Substitutions in a nanobody against ribosomal protein eL31

A surface rich in lysine and arginine poses a mixed chemical problem: each side chain ends in a positive charge but carries it on a hydrocarbon stalk, and a binder has to accommodate both. The site considered here, on large ribosomal subunit protein eL31 from bilaterian animals, sets such residues among valine, proline and exposed backbone. All structures and changes in binding described here come from a computational model's assessment of each variant, and none has been measured.

Target sequence: MAPKKGEKKKGRSAINEVVTREYTINIHKRIHGISFKRRAPRALKEIRKFAVKEMGTPDVRIDTRLNKAVWAKGVRNVPYRMRVRLSRKRNEDEDSPNKLYTLVTYVPVTTYKGLQTVNVDEN

Starting nanobody: EVQLVESGGGLVQPGGSLTLSCAASGFSISDYFLAWYRQAPGKKRELVAFIEDDGDTRYMDSVKGRFTISRDNAKNSVYLQMNSLRAEDTAVYYCAAFSDYSDRSSWGQGTLVTVSS

Here is the predicted structure of the unmutated complex.
Amino acid sequence: MAPKKGEKKKGRSAINEVVTREYTINIHKRIHGISFKRRAPRALKEIRKFAVKEMGTPDVRIDTRLNKAVWAKGVRNVPYRMRVRLSRKRNEDEDSPNKLYTLVTYVPVTTYKGLQTVNVDEN
Amino acid sequence: EVQLVESGGGLVQPGGSLTLSCAASGFSISDYFLAWYRQAPGKKRELVAFIEDDGDTRYMDSVKGRFTISRDNAKNSVYLQMNSLRAEDTAVYYCAAFSDYSDRSSWGQGTLVTVSS
Repeated sequence: MAPKKGEKKKGRSAINEVVTREYTINIHKRIHGISFKRRAPRALKEIRKFAVKEMGTPDVRIDTRLNKAVWAKGVRNVPYRMRVRLSRKRNEDEDSPNKLYTLVTYVPVTTYKGLQTVNVDEN
Repeated sequence: EVQLVESGGGLVQPGGSLTLSCAASGFSISDYFLAWYRQAPGKKRELVAFIEDDGDTRYMDSVKGRFTISRDNAKNSVYLQMNSLRAEDTAVYYCAAFSDYSDRSSWGQGTLVTVSS
């Protein structure tokens, strides 16, 4: 089954459901006007804010590979775009059982041509 | 030291109203997403509502139209106005703050809301 089911919605998904979606984020547009010394940290802040708005959970966790990809060329040279996977998952911590969070992971791609926001079939 | 302190919990009859407050100290809430969670005895802790640093809000379906989250950055506080309360709203309510720059979060100790005739 193609990953087109449940793609692109006008509204946000329910905040207590498990879901996984892939997005292409335009980093350059989101950090326009930011000084070069702040670009990599600001890019991560903007990715986090994007994840909050799209997934509807304030608890966002950035995967190490994504963090490394943003910092790969130093504080000033951030990628123009990034493909990311946003997964709203259950926390298995016994102190906060079943509390949902969003994990943001890096999806390496060779081209961004034709990539759309899609649900991931393992959701 | 970062602290969140909830207040305003109590006993209320069905259909009643209650305002929860959460005061933050040791940090400014302006760079944080703020949320209310709740947990009934023997139940899972669930997100009730949250408000982003830009003021955008989200609610669980069962409280939409009844609960309103708000923030006052000048008073370093977040609020939950709860109207038309039902027995199912009985829970310990927790205030939480989530950094917009890192994976760090902070939690209050909780305030009990009991809705009972």

In the starting model, the binder's Phe33, Phe50 and Phe98 lie against a target helix and the loop that follows it. Acidic residues in the binder's CDR2 loop pair with target Arg12, Lys49 and Lys53, while those in CDR3 pair with target Lys45 and Arg48. Each variant is made from and compared with the reference, the best design so far, which is initially this nanobody.

(1) F50Y is computed to be strongly unfavorable. The binder's Phe50, in CDR2, rests against target Val52, Gly56, Thr57 and Pro58, whereas the tyrosine variant cannot be placed reliably. The added hydroxyl may be hard to accommodate in this particular reference, but the contacts do not explain so large an effect.

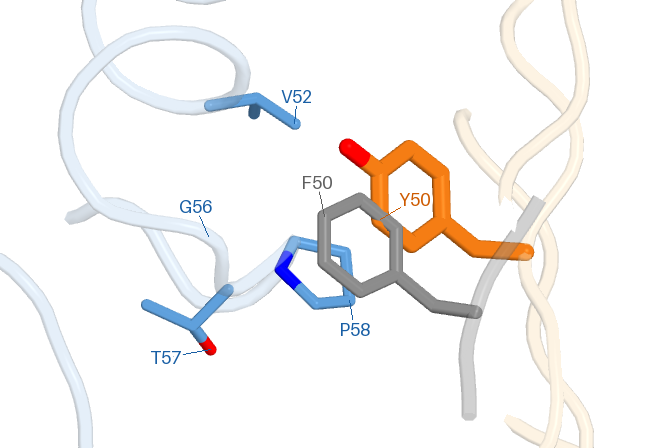
F50Y beside target Val52, Gly56, Thr57 and Pro58, with the old side chain in gray, the new one in orange and target residues in blue. These views use one predicted model apiece and draw its polar contacts as dashes; the discussion ignores those that don't recur across predictions.

(2) For D54T/Y59I/F98H, the computed change is highly unfavorable. In the reference, binder Asp54 forms a salt bridge with target Lys53, Tyr59 grazes target Ile15, and Phe98 covers target Pro58 and Asp59. No dependable complex emerges afterward. Either the lost charge or the smaller, more polar ring could matter, and their effects cannot be separated.

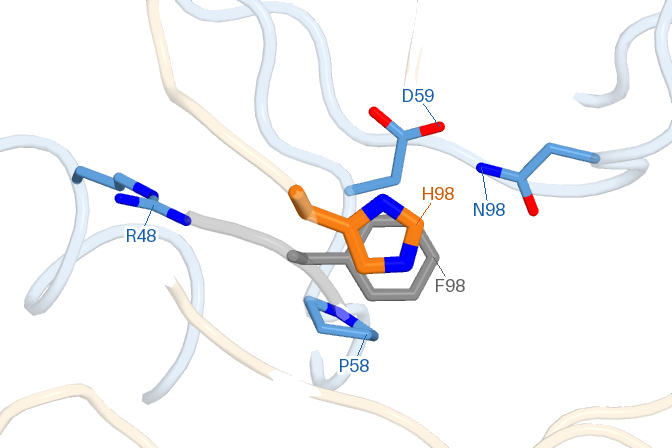
F98H with target Arg48, Pro58, Asp59 and Asn98.

(3) F50E carries a large predicted penalty. It replaces the ring lying on target Val52 and Gly56 to Pro58 with a carboxylate, and the binding geometry becomes uncertain. Although the site is basic overall, this patch offers no positive partner, so the cost of stripping water from the acid probably goes unrepaid.

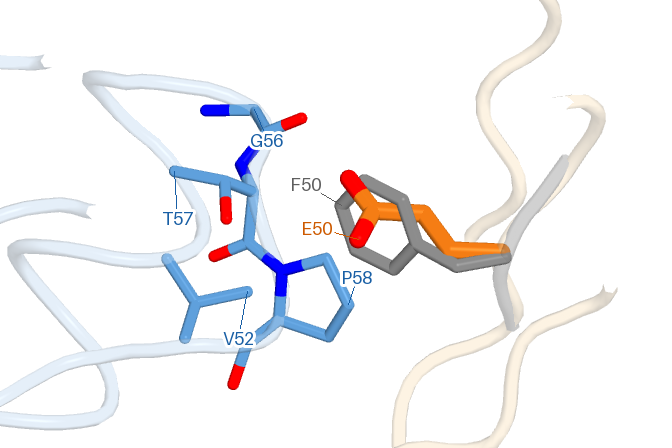
F50E laid onto the reference pose, near target Val52, Gly56, Thr57 and Pro58.

(4) F33P/Y59R/S102T is computed to be unfavorable. The binder loses the packing of Phe33, in CDR1, on target Arg48, Lys49 and Val52, the light touch of Tyr59 on target Ile15, and the hydrogen bond from the Ser102 backbone to target Arg48. None of the replacements finds a lasting partner. The nanobody also shifts, and its Asp103 leaves target Arg61. Loss of the ring is a plausible contributor, though it is not tested alone.

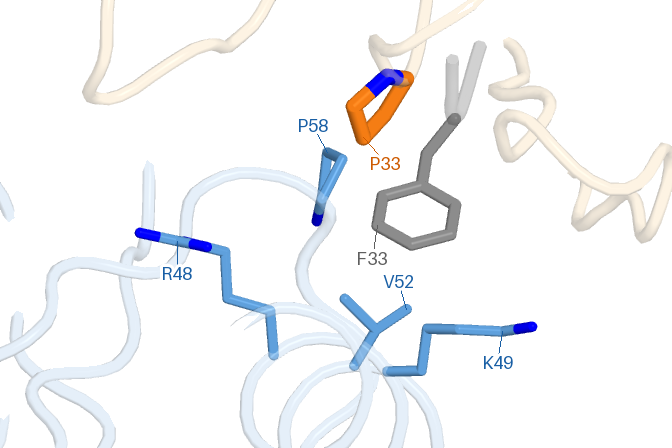
F33P with target Arg48, Lys49, Val52 and Pro58.

(5) The prediction for T57E/Y101T/S102E is sharply unfavorable. Binder Thr57 only brushes target Arg12, Tyr101 lightly meets target Pro41, Lys45 and Arg48, and Ser102 bonds to that arginine through its backbone. The variant has no trustworthy placement, so adding acids near basic residues is evidently not sufficient here.

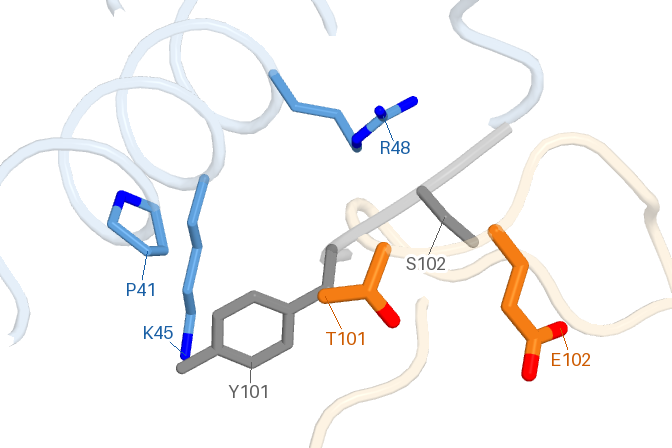
Y101T/S102E overlaid on the reference pose, with target Pro41, Lys45 and Arg48.

(6) D56T/Y101D/S102D comes out as very unfavorable in the model. It removes the acid at binder position 56 that bridges target Arg12 and Lys53, and puts neighboring aspartates into CDR3 near target Arg48. The resulting complex is poorly defined. Lost salt bridges and repulsion within an already acidic loop are both possible causes.

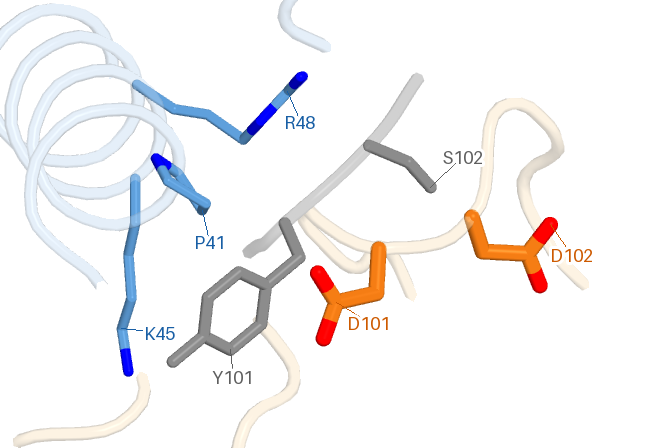
Y101D/S102D superposed on the reference pose, with target Pro41, Lys45 and Arg48.

(7) With F33Y/F50V/D56Y, predicted binding falls steeply. Binder Phe33 and Phe50 both lean on target Val52 in the reference, while Asp56 pairs with target Arg12 and Lys53. The variant adds a hydroxyl to one ring, removes the other and gives up the charge. With no reliable structure, no single substitution can be blamed.

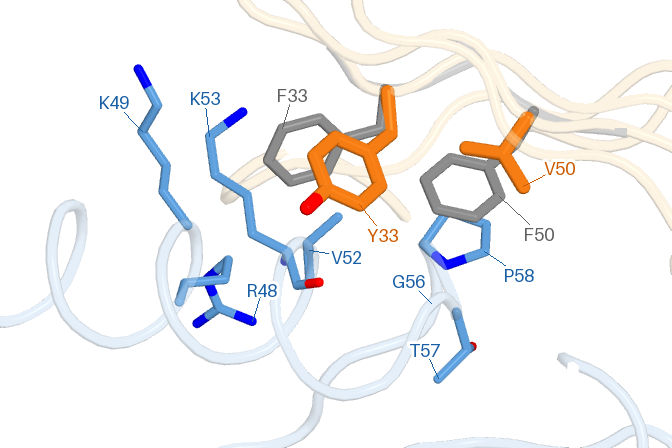
F33Y/F50V laid onto the reference pose, with target residues including Arg48, Lys49, Val52 and Pro58.

(8) D103I is computed to be heavily unfavorable. The binder's Asp103, in CDR3, forms a salt bridge with target Arg48 and lies against target Arg61. Isoleucine offers neither charge nor side-chain hydrogen bonds, and the model no longer settles on a binding mode. This suggests that the position needs a polar group facing Arg48.

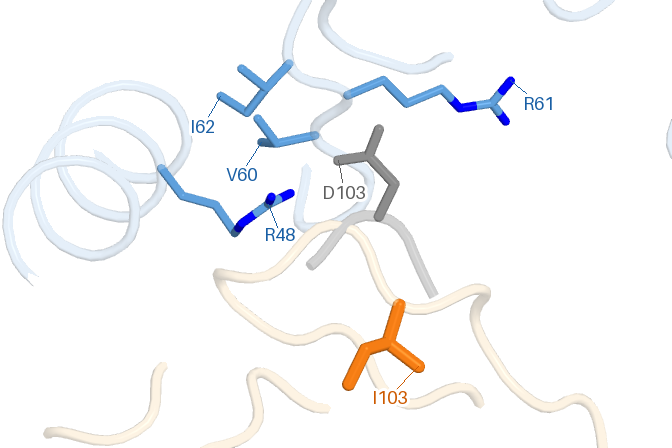
D103I overlaid on the reference pose, with target Arg48, Val60, Arg61 and Ile62.

(9) R58I brings a large unfavorable change in computed binding. Binder Arg58, in CDR2, sits near the like charge of target Arg12, but it also packs against that residue and target Lys53 and donates a hydrogen bond to the Lys53 backbone. Isoleucine leaves the complex uncertain. In this reference, those contacts apparently outweigh the repulsion.

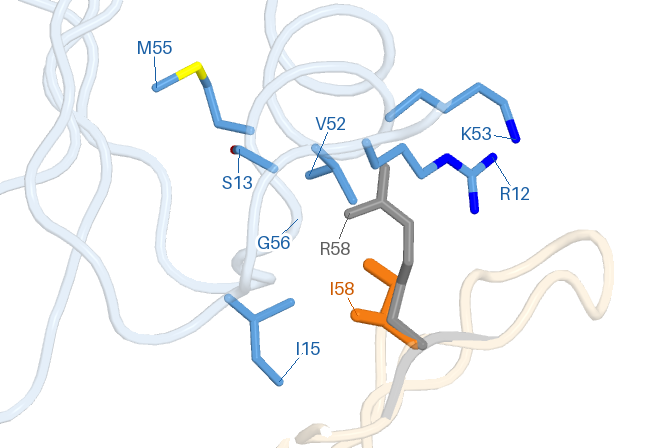
R58I laid onto the reference pose, with target residues including Arg12, Ile15 and Lys53.

(10) R58L is predicted to be strongly unfavorable. Leucine branches farther from the backbone than isoleucine, yet it is equally unable to replace the hydrogen bond to target Lys53, and again no credible placement results. The shared outcome points toward lost polarity or reach more than toward a particular branching pattern.

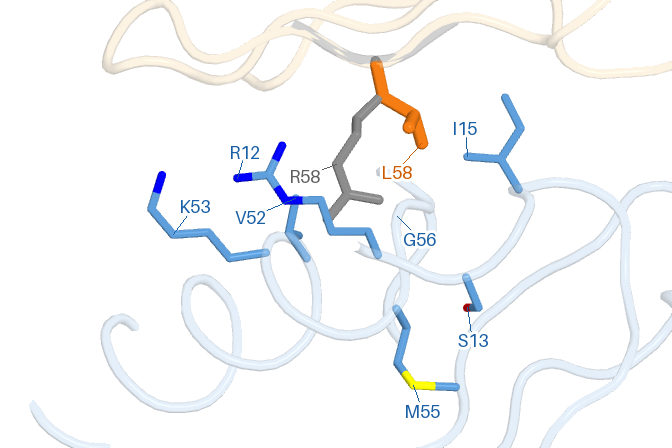
R58L superposed on the reference pose, with target residues including Arg12, Ile15 and Lys53.

(11) F50W/R58M/D100N is computed to be far less favorable than the reference. It enlarges the ring beside target Val52 and Pro58, removes the hydrogen bond donor facing the target Lys53 backbone, and neutralizes the partner of target Lys45. The new arrangement is too uncertain to show which change matters most.

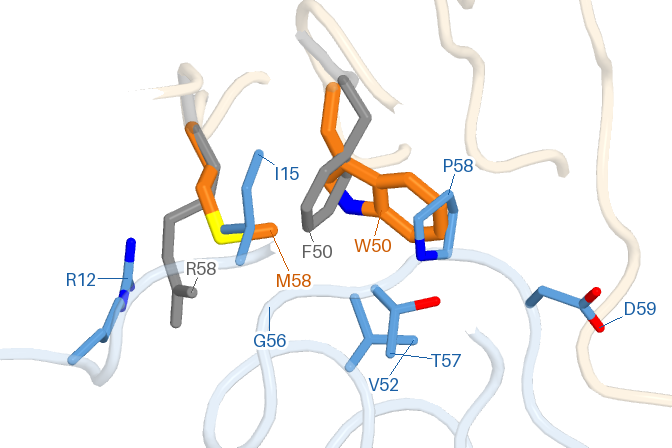
F50W/R58M overlaid on the reference pose, with target residues including Arg12, Val52, Gly56 and Pro58.

(12) Y101D alone is markedly unfavorable in the prediction. Binder Tyr101 makes only glancing contact with target Pro41, Lys45 and Arg48, yet with aspartate the whole complex becomes doubtful. Such light contacts do not explain a loss this large, and an effect on the shape of CDR3 is one possibility. This substitution could by itself account for variant 6.

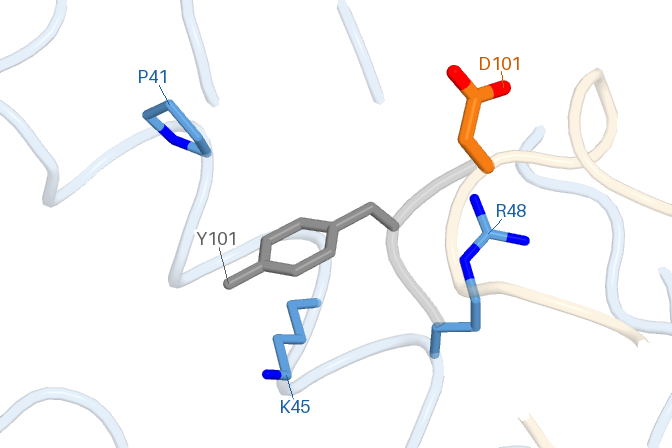
Y101D laid onto the reference pose, with target Pro41, Lys45 and Arg48.

(13) E52L is computed to be favorable. The binder's Glu52, in CDR2, lies against target Val52 and Lys53 and forms a salt bridge with the lysine. Leucine gives up the bridge, keeps the packing and extends it to target Lys49. Elsewhere, the backbone of binder Asp100 gains a hydrogen bond to target Arg48. A valine flanked by lysine stalks probably makes a largely nonpolar seat, better suited to leucine than to a partly buried acid. This variant becomes the reference.

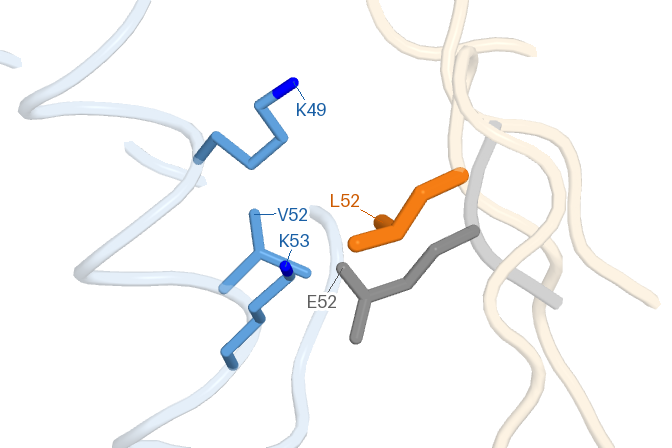
E52L with target Lys49, Val52 and Lys53.

(14) For F98V, the modelled effect is severely unfavorable. Binder Phe98 spans target Pro58 and Asp59, whereas valine scarcely reaches the proline. The nanobody moves, pairing its Asp31 with target Lys45 and setting its Tyr37 against target Pro97. However, it loses the salt bridge from Asp100 to target Lys45 and the backbone hydrogen bonds from Asp100 and Ser102 to target Arg48. The large ring seems to hold CDR3 in register.

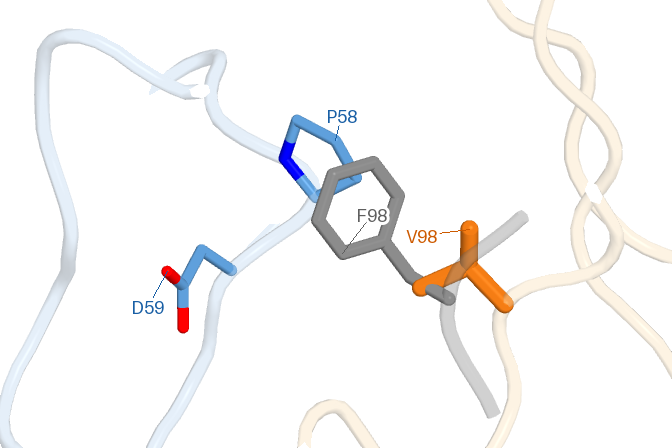
F98V with target Pro58 and Asp59.

(15) S99D/D100V/D103N gives a favorable computed change. Binder position 99 only skims target Arg48, before and after. Val100 gives up the salt bridge to target Lys45 but still packs against it and keeps the backbone bond to Arg48. Asn103 replaces the salt bridge to Arg48 with a hydrogen bond, while retaining the current reference's packing on target Arg61 and its bond to the target Ile62 backbone. Binder Tyr101 now settles onto target Pro41. Packing and hydrogen bonds appear sufficient at positions 100 and 103, although no single substitution can take the credit. All three are carried into the new reference.

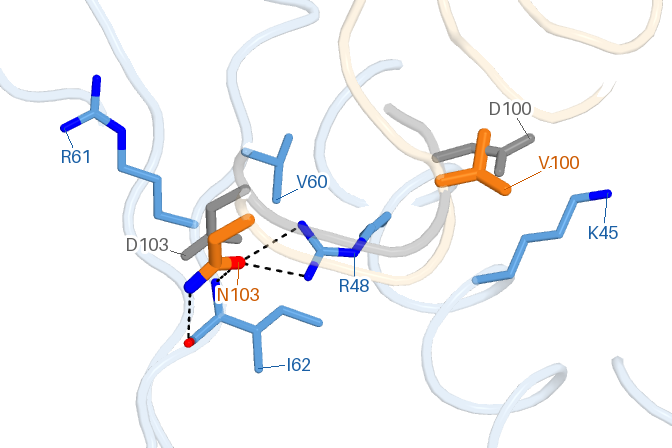
D100V/D103N with target Lys45, Arg48, Val60, Arg61 and Ile62.

(16) R58N is computed to be essentially neutral and is not kept. In this reference, binder Arg58 remains near target Arg12 but no longer has its earlier packing or hydrogen bond, and asparagine makes no persistent contact. There seems to be less to lose than in variants 9 and 10, though the replacement residue also differs.

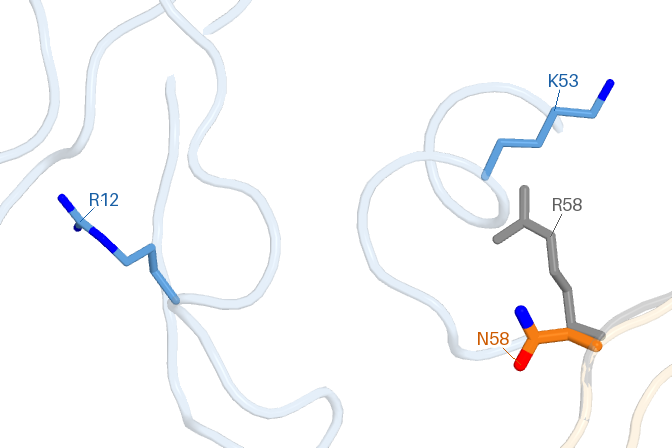
R58N with target Arg12 and Lys53.

(17) F50Y, made in the current reference, leaves predicted binding about the same. Tyrosine rests on target Val52, Gly56 and Pro58 just as phenylalanine does, and the reference keeps Phe50. The contrast with variant 1 shows that a substitution's computed effect depends on its background. Perhaps an interface better secured elsewhere can absorb the hydroxyl.

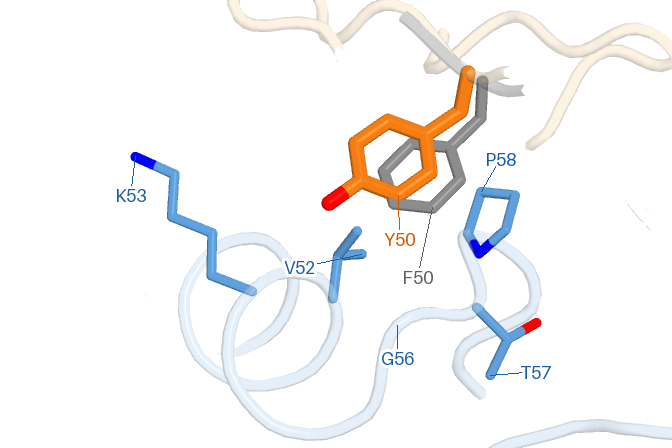
F50Y with target Val52, Lys53, Gly56, Thr57 and Pro58.

(18) F33Y/R58E/N103F is computed to be strongly unfavorable. Binder Tyr33 stays on target Arg48 and Val52 but trades packing on target Lys49 for a bond to its backbone, and Glu58 turns a like-charge encounter with target Arg12 into a salt bridge. Binder Phe103 lies on target Arg61 and Ile62 without the former hydrogen bonds to Arg48 and Ile62, and binder Asp53 loses its bridge to Lys49. The losses presumably outweigh the gains, but their shares are unknown.

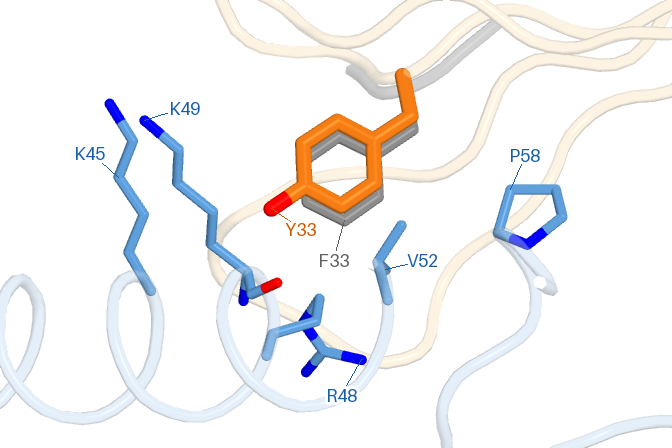
F33Y with target Lys45, Arg48, Lys49, Val52 and Pro58.

The best design overall is variant 15, which carries E52L/S99D/D100V/D103N. Its interface is modelled with confidence, and its predicted binding is far more favorable than that of the starting nanobody.

Final sequence: EVQLVESGGGLVQPGGSLTLSCAASGFSISDYFLAWYRQAPGKKRELVAFILDDGDTRYMDSVKGRFTISRDNAKNSVYLQMNSLRAEDTAVYYCAAFDVYSNRSSWGQGTLVTVSS

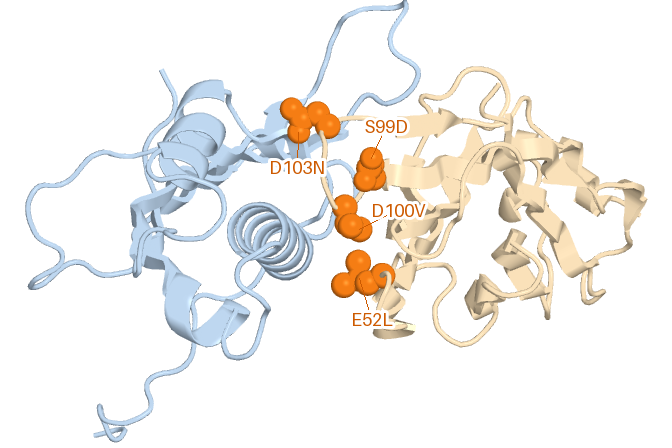
The final complex, with the target in pale blue, the binder in pale orange and side chains that differ from the start as orange spheres.

Against this target, the predictions favor a nonpolar center with well-placed polar groups around it. The binder's Phe33, Phe50 and Leu52 surround target Val52, while Phe50 and Phe98 cover target Pro58. Large rings are preferred at positions 50 and 98, and leucine is preferred to glutamate at 52. Phenylalanine also appears to suit position 33, although it is changed only in combination. The framework adds a further patch, with binder Tyr37, Arg45 and Trp107 against target Pro97 and Asn98.

Around that center, the best model keeps acids at binder positions 53 and 54, which between them pair with target Lys45 and Lys49. In CDR3, it places Val100 and Tyr101 along target Lys45, offers the backbone of positions 100 and 102 to target Arg48, and uses a small hydrogen-bonding side chain at 103 to reach target Arg48 and Ile62.

The predictions argue against acids at binder positions 50 and 101, a small side chain at 98 and a hydrophobic one at 103. They also disfavor aliphatic replacements for Arg58 while it bonds to the target backbone. Basic as this site is, the favored design gives up several of the starting salt bridges while preserving packing and hydrogen bonds, so a proposed charge is best judged by its immediate neighbors.